The target is a conjugal transfer nickase/helicase domain-containing protein from Enterobacterales, and the sequence used here may represent just one domain. Its binding site combines a helical surface with a neighboring strand and nearby loops. The binder is a 90-residue miniprotein that meets this site mainly through its third and fourth helices.

Target sequence: MYLYLLSLTCLPHFSAKPQSEKAVNTEIPEESFWHWLVSSVDDGRLTVNAQDSLVHIIKQHVFVRTPDCFYRYLATKPNAKMDKDDIQKNFEALNRHHSRNGKGIYIYHKYESEKKDGRFIKIFGYMIPLTLIFTHGTIPNDSKWPSDNK

Starting binder sequence: MIFEKIIKRYIYRRAYRYLKDYLEAIEKGGSPDEINAARLKLAKFLAKNSEDYSELNYVLYILESYQSPESRESVFILKQILKDIEKDLA

In silico complex, binder last:
Amino acid sequence: MYLYLLSLTCLPHFSAKPQSEKAVNTEIPEESFWHWLVSSVDDGRLTVNAQDSLVHIIKQHVFVRTPDCFYRYLATKPNAKMDKDDIQKNFEALNRHHSRNGKGIYIYHKYESEKKDGRFIKIFGYMIPLTLIFTHGTIPNDSKWPSDNK
Amino acid sequence: MIFEKIIKRYIYRRAYRYLKDYLEAIEKGGSPDEINAARLKLAKFLAKNSEDYSELNYVLYILESYQSPESRESVFILKQILKDIEKDLA
């Protein structure tokens, strides 16, 4: 019965249950992708600027790989009713990423080697202003891994 | 344009089959060797063919990341990608 005991994560030491409640509840809104993204960068659940990071600093922006980050968020909500496309559409509707001609996805190359020769893959992502993600003080340096297409 | 769509559809159809085979090997409790063989077939195909296709790049990332590709989280994500590929092929 793993599929559902979604709410059982409630609690650690329960002693008793709170009877109470139960159900009552007010709804607790599901954490949005945006909140998850910001908090995950802040607390290290998403690393930044490492070779295998899904988040990189490029030209004073935060590059967030897609669809990778949407799938990673979806995995934290296994009982969610939305699929990856719904999450991506909701994110784009926030208009917190840069767009050009209605298209917000940027492409960089990521080489396997630090010498940036040999094999690479294309990485796709959104470019988000630094201050929307890094609200405290320290801003990371630019990542060495993404390269322009030339 | 139409050639790019034809090529993409061909690559996604083969990726779908290899990914499905890998997930089925895990679900049926295959031996480690059977699971590894399916993983290698999928990874070899993606290493050659996923450069332009971000969903397939992410599959390869999961297979080669420091996380176990057979963890519950990884399997969940791979199943979601499989479902999305199937939807695109329909």

All structures and effects on binding described here are computed, not measured. Each step makes one change to the binder in the best design so far, which at first is the starting design.

## Step 1: Asn57Arg

Asn57, in the binder's third helix, lies against Ile121 on the target's strand. Asn57Arg is predicted to bind about as well as the starting design and is not kept. The arginine still touches Ile121, so there appears to be room for a long, flexible polar side chain. Elsewhere, the salt bridge from binder Glu73 to target Arg72 disappears, with no evident net cost.

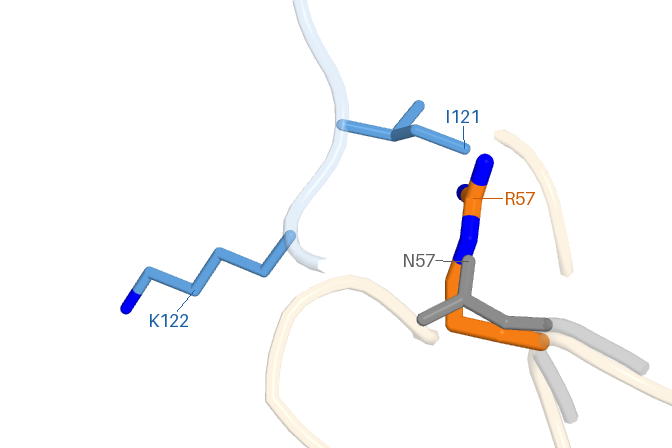
Binder change Asn57Arg near target Ile121 and Lys122, with the old side chain in gray, the new one in orange and target residues in blue. Only one of the repeated predictions is pictured each time, with dashes for its possible hydrogen bonds; the description keeps to bonds found in a majority of the models.

## Step 2: Tyr58Arg

The binder's Tyr58, also in the third helix, rests against target Asp68 and Tyr71. Placed in the starting design, Tyr58Arg shifts predicted binding sharply for the worse. The variant has no reliable docked position. Although arginine could in principle pair with Asp68, it probably cannot replace the broad aromatic surface beside Tyr71.

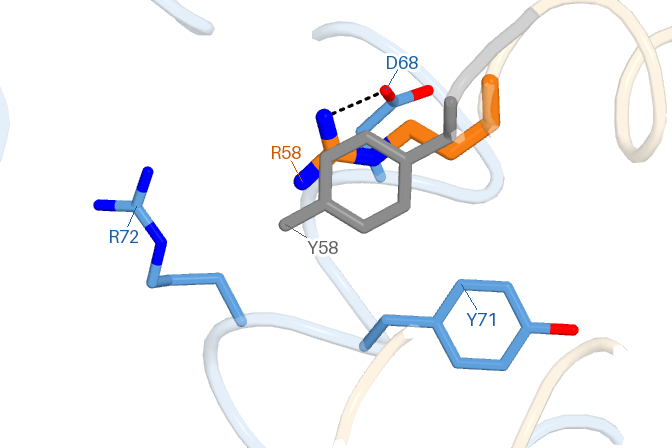
Binder change Tyr58Arg with target Asp68, Tyr71 and Arg72.

## Step 3: Phe76Ala

Phe76, in the binder's fourth helix, covers a nonpolar patch formed by target Leu74, Ala75 and Pro78. The Phe76Ala variant is predicted to bind less tightly than the starting design. Alanine makes no consistent contact, and binder Gln80 also loses touch with target Leu74. A methyl group seems too short to reach the patch.

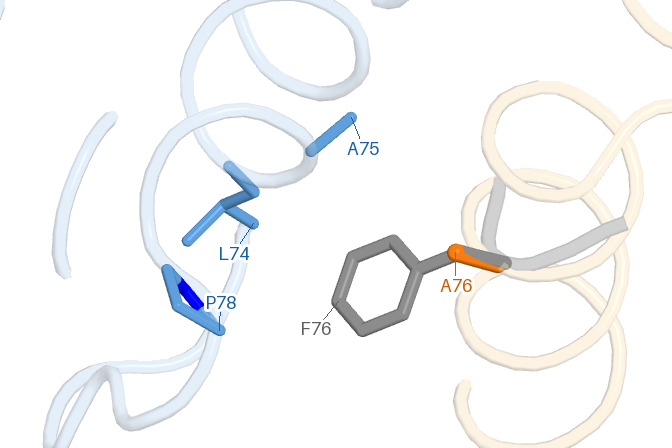
Binder change Phe76Ala with target Leu74, Ala75 and Pro78.

## Step 4: Ile81Val

Binder Ile81, further along the fourth helix, touches target Tyr71. When Ile81Val is applied, binding is expected to weaken. Valine still reaches Tyr71, but binder Asp84 now lies close to the like charge of target Asp85, and the binder's Glu73 loses its bridge to target Arg72. Removing one methyl group may let the helix settle less favorably.

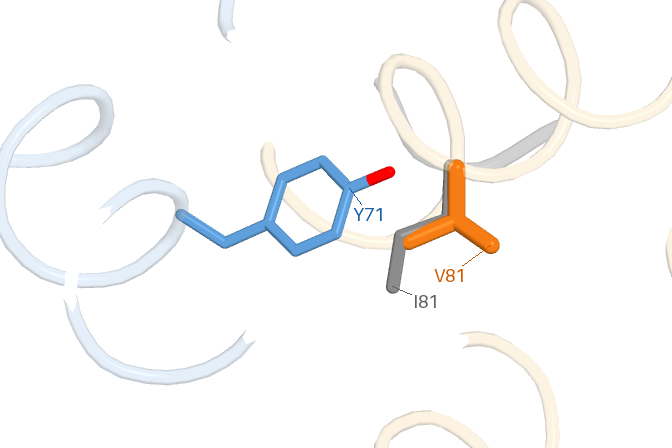
Binder change Ile81Val beside target Tyr71.

## Step 5: Phe76Glu

This change returns to binder Phe76 and its contacts with target Leu74, Ala75 and Pro78. Judged against the starting design, the Phe76Glu variant has a looser predicted hold. Glutamate forms no lasting contact, and the bridge from binder Glu73 to target Arg72 is again absent. A carboxylate is costly to remove from water, and this nonpolar patch probably offers little in return.

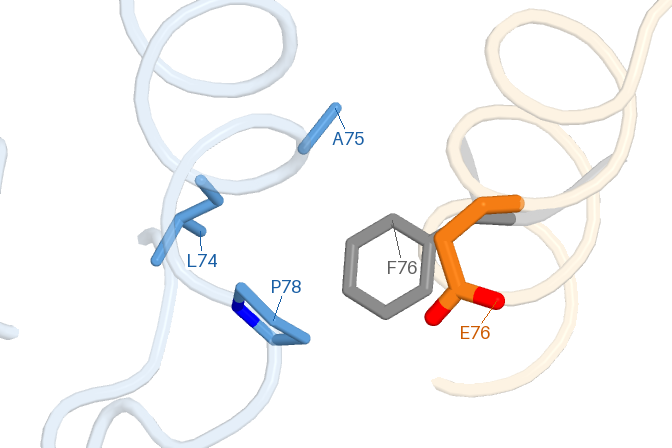
Binder change Phe76Glu with target Leu74, Ala75 and Pro78.

## Step 6: Ile77Thr

Ile77, in the binder's fourth helix, sits against target Tyr71 and Ala75. Ile77Thr is predicted to be detrimental to binding. Threonine keeps the Tyr71 contact but loses Ala75, and binder Glu73 parts from target Arg72. Threonine branches as isoleucine does, but it is shorter and more polar, so it likely fills this space less well.

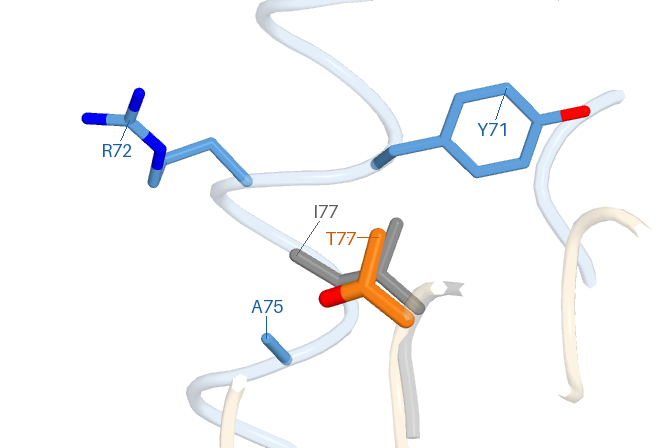
Binder change Ile77Thr with target Tyr71, Arg72 and Ala75.

## Step 7: Phe76Ile

Here isoleucine replaces the binder's Phe76 ring over target Leu74, Ala75 and Pro78. Phe76Ile brings essentially no change in predicted binding, and the starting design is retained. Isoleucine touches only Ala75, yet does better than alanine or glutamate. The position thus seems to need nonpolar bulk, which does not have to be aromatic.

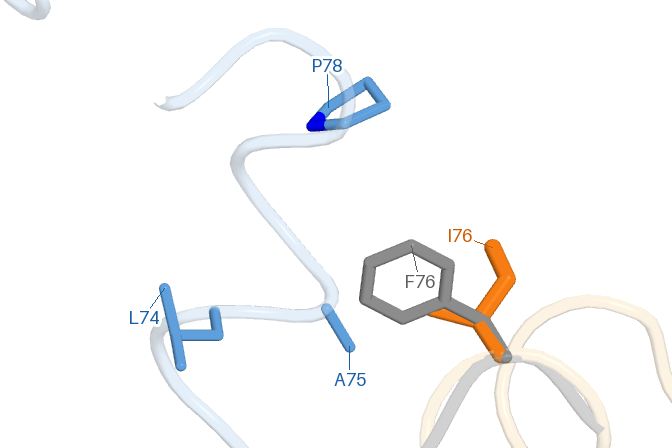
Binder change Phe76Ile with target Leu74, Ala75 and Pro78.

## Step 8: Asn57Asp

Binder Asn57, next to target Ile121, now exchanges its amide for a carboxylate. Asn57Asp moves computed binding far in the unfavorable direction. No dependable binding arrangement emerges. Since the two side chains are nearly the same size, the likely cause is the negative charge or the loss of a hydrogen bond donor, which asparagine and arginine both supply.

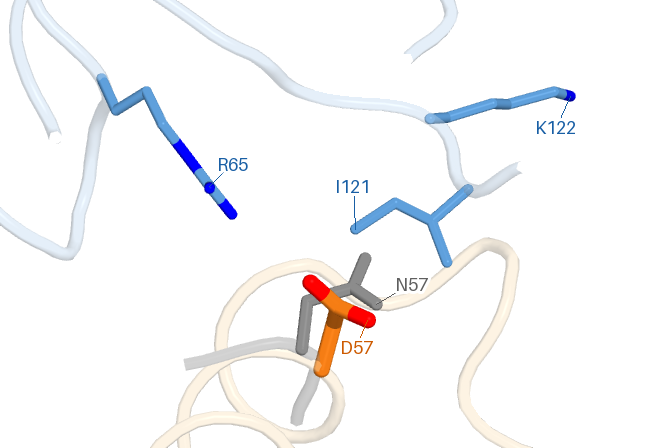
Binder change Asn57Asp near target Arg65, Ile121 and Lys122.

## Step 9: Ala90Gln

Ala90, the binder's last residue, lies in a loop and has no regular contact with the target. The Ala90Gln variant is predicted to bind more tightly than the starting design and becomes the best design so far. Glutamine makes no regular contact either, so its contacts do not explain the gain. The following steps all carry Gln90.

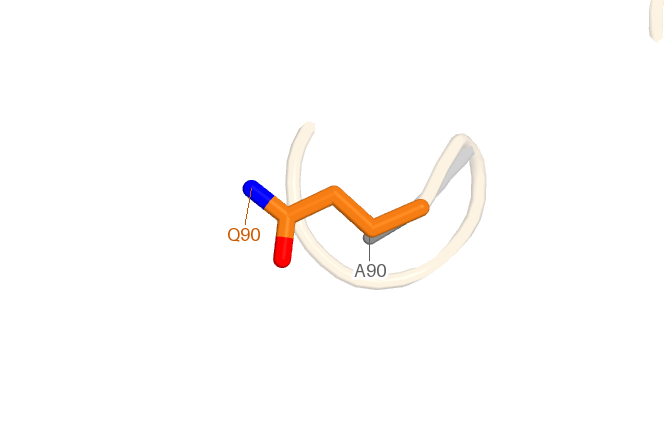
Binder change Ala90Gln, with no target residue close enough to be drawn.

## Step 10: Phe76Glu

In the Gln90 design, binder Phe76 still covers target Leu74, Ala75 and Pro78. With Phe76Glu applied here, the modelled interaction weakens greatly. Glutamate again finds no stable partner. Binder Ile77 gains a contact with target Arg72, while binder Gln80 loses target Leu74. A loss in both backgrounds supports the view that this patch needs nonpolar cover.

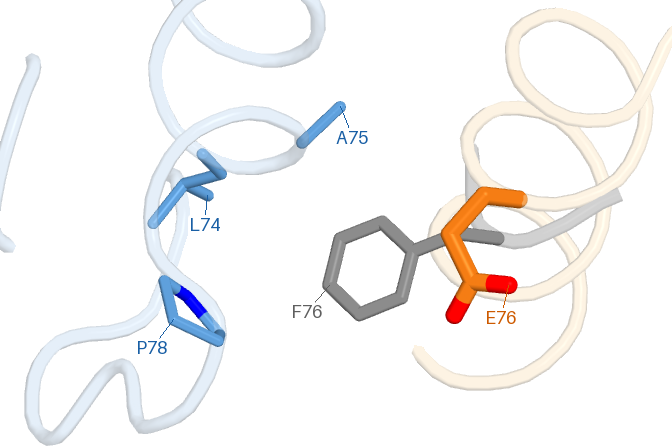
Binder change Phe76Glu in the Gln90 design, with target Leu74, Ala75 and Pro78.

## Step 11: Ile81Leu

Binder Ile81, in contact with target Tyr71, is replaced by its isomer. Compared with the best design so far, Ile81Leu has a much looser predicted grip. Leucine still touches Tyr71, but binder Glu55 loses target Pro67. Together with the valine result, this suggests that isoleucine's particular shape matters, and that simply being hydrophobic is not enough.

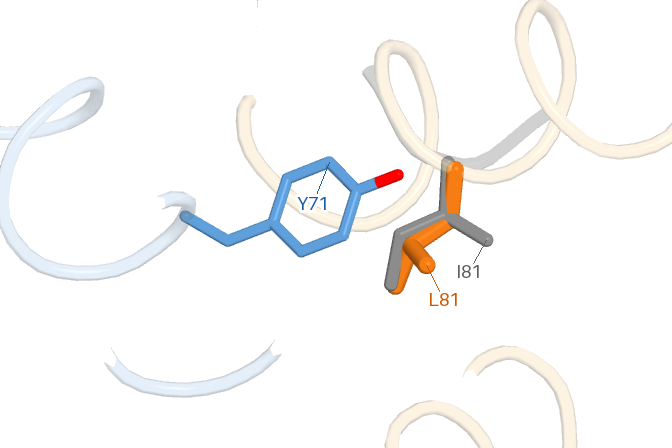
Binder change Ile81Leu beside target Tyr71.

## Step 12: Ile77Val

This change shortens binder Ile77, which meets target Tyr71 and Ala75. Ile77Val is predicted to be very detrimental to binding. Valine keeps both contacts, but the binder shifts on the target: its Glu55, Tyr61 and Gln80 lose target Pro67, Leu54 and Leu74, respectively. Since valine and threonine both fall short, isoleucine's extra length may help set the spacing between the proteins.

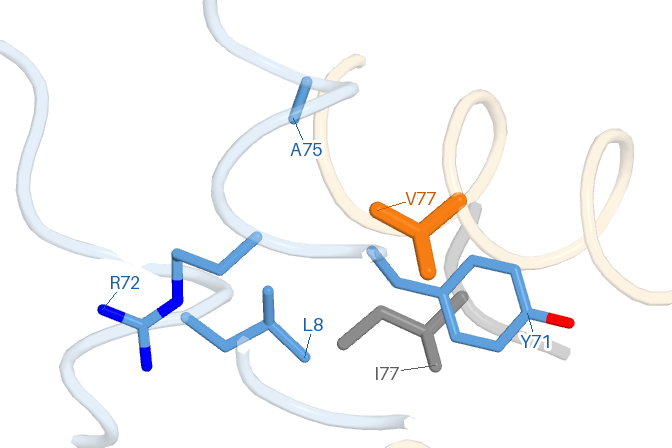
Binder change Ile77Val with target Leu8, Tyr71, Arg72 and Ala75.

## Step 13: Glu73Lys

Glu73, in the binder's fourth helix, forms a salt bridge with target Arg72. Glu73Lys is a large step down in predicted binding from the best design so far. The variant cannot be placed on the target with confidence. The bridge was lost without net cost in step 1, so the new positive charge facing Arg72 probably adds to the damage.

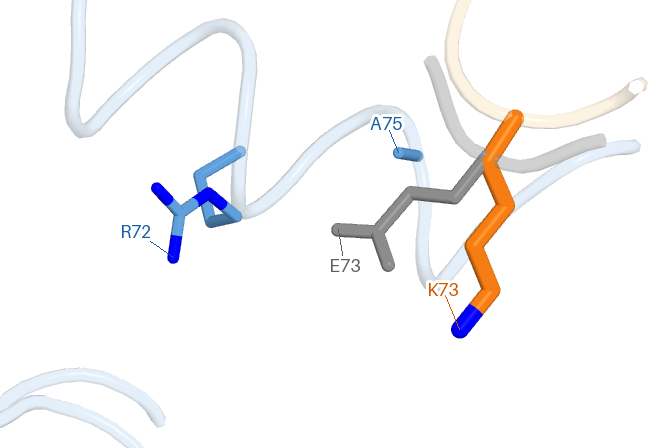
Binder change Glu73Lys with target Arg72 and Ala75.

## Step 14: Asn57Phe

In the best design so far, binder Asn57 forms a hydrogen bond with the backbone of target Lys122. Introducing Asn57Phe shifts modelled binding strongly downward. The docking becomes uncertain. Like aspartate, phenylalanine has no side-chain donor, which suggests that this strand prefers a partner able to donate hydrogen bonds, although the rigid ring may also fit poorly.

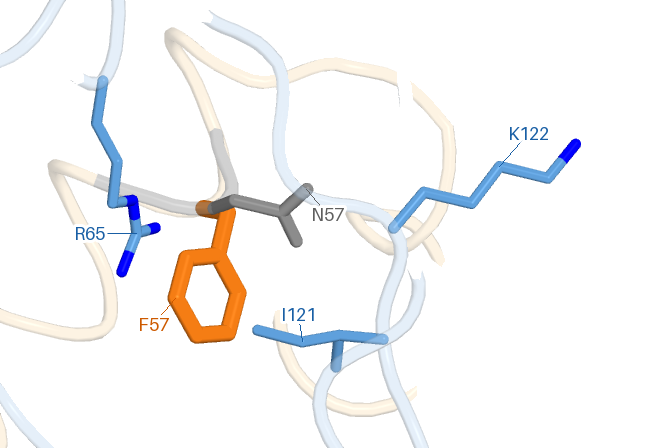
Binder change Asn57Phe near target Arg65, Ile121 and Lys122.

## Step 15: Ile77Trp

Tryptophan now replaces binder Ile77 against target Tyr71 and Ala75. The Ile77Trp variant is expected to bind far less tightly than the best design so far. It yields no convincing complex. The indole ring is probably too large for the space, and with smaller residues also faring poorly, the acceptable size range looks narrow.

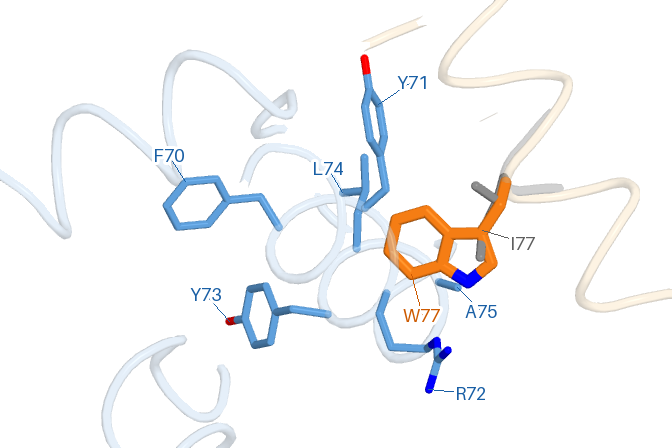
Binder change Ile77Trp, laid onto the earlier design's pose, with target residues including Tyr71, Arg72, Leu74 and Ala75.

## Step 16: Asp84Leu

Asp84, in the binder's fourth helix, forms a hydrogen bond with target Tyr71. When Asp84Leu is applied, binding is expected to weaken severely. No trustworthy placement of the binder results. Leucine's side chain cannot form that bond, and it probably suits the charged surroundings of target Lys84 and Asp85 poorly.

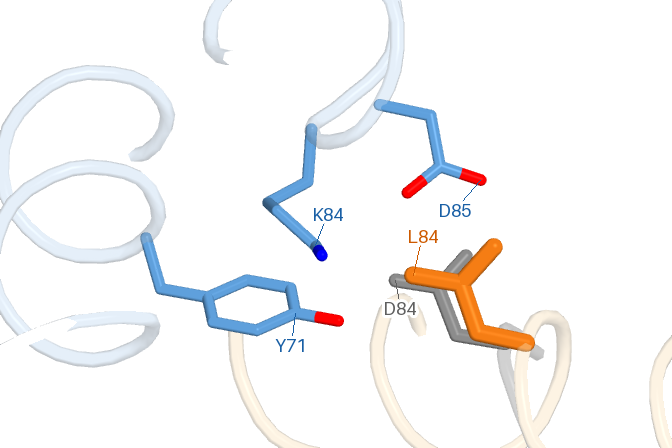
Binder change Asp84Leu with target Tyr71, Lys84 and Asp85.

## Step 17: Glu55Met

Glu55, in the binder's third helix, lies against target Pro67. Judged against the best design so far, Glu55Met has a firmer predicted hold, and it is carried forward along with Gln90. Methionine contacts target Tyr71 instead. Its flexible, nonpolar side chain plausibly adds cover to that ring, while removing a charge that had no salt bridge to the target.

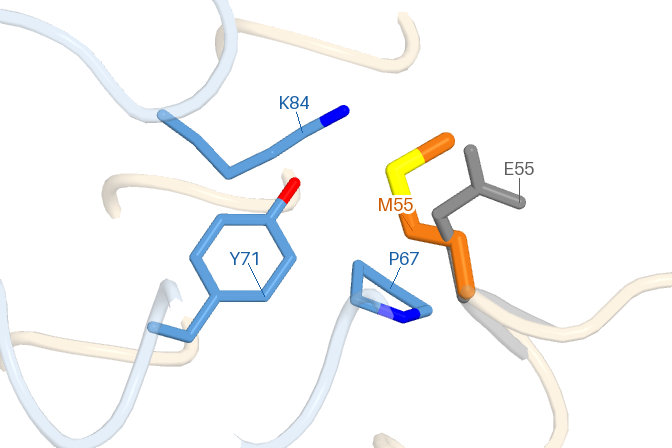
Binder change Glu55Met with target Pro67, Tyr71 and Lys84.

## Step 18: Glu73His

In the Met55/Gln90 design, binder Glu73 still pairs with target Arg72. Glu73His is predicted to be highly detrimental to binding and is not kept. Histidine touches target Ala75 and makes no salt bridge. Because a mostly neutral residue suffers here as lysine did, the negative charge itself appears useful, even though the bridge is not present in every model.

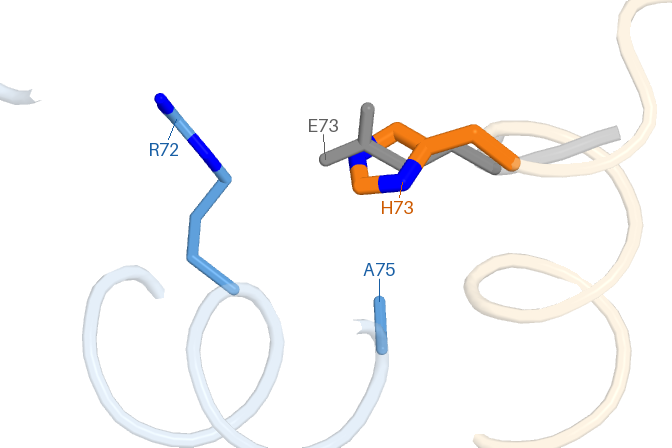
Binder change Glu73His with target Arg72 and Ala75.

## What the target favors

The best design overall is Glu55Met/Ala90Gln, which is predicted to bind far better than the starting design and has a confidently modelled interface.

Final binder sequence: MIFEKIIKRYIYRRAYRYLKDYLEAIEKGGSPDEINAARLKLAKFLAKNSEDYSMLNYVLYILESYQSPESRESVFILKQILKDIEKDLQ

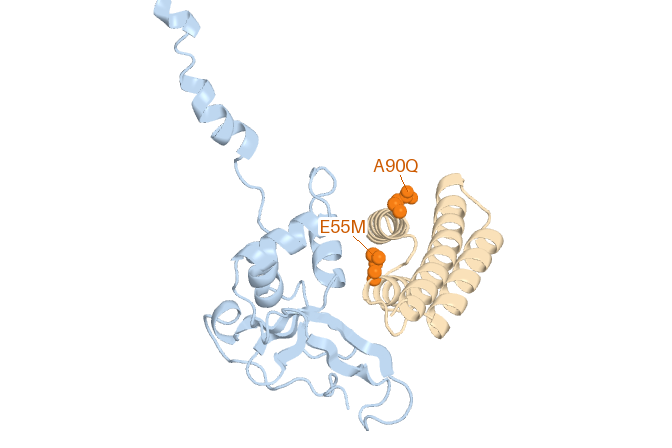
The whole final complex, with the target in pale blue, the binder in pale orange and the changed side chains, Met55 and Gln90, as orange spheres.

The predictions favor a binder built around target Tyr71. Binder Met55, Tyr58, Ile77, Gln80 and Ile81 gather against this residue, and binder Asp84 hydrogen bonds to it. The preferred side chains are methionine over glutamate at 55, tyrosine over arginine at 58, and isoleucine at both 77 and 81, where even conservative changes lower predicted binding. Binder position 76 needs a sizable nonpolar residue, such as phenylalanine or isoleucine, for the patch around target Ala75.

Around this core, the predictions favor matched polar groups: on the binder, glutamate at 73 facing target Arg72, aspartate at 84, and a hydrogen bond donor at 57 beside the target's strand. Glutamine at 90 also helps, for reasons the contacts leave open. Other contacts were never tested directly. Binder Asp52 pairs with target Lys122, binder Lys87 with target Asp83 and Asp85, binder Ser54 touches target Phe124, and binder Tyr61 meets target Asp52 and Leu54.

On this evidence, a binder should avoid a small or charged residue at 76, any change of size or shape at 77 and 81, aspartate or phenylalanine at 57, and the loss of the aromatic ring at 58 or of the acids at 73 and 84.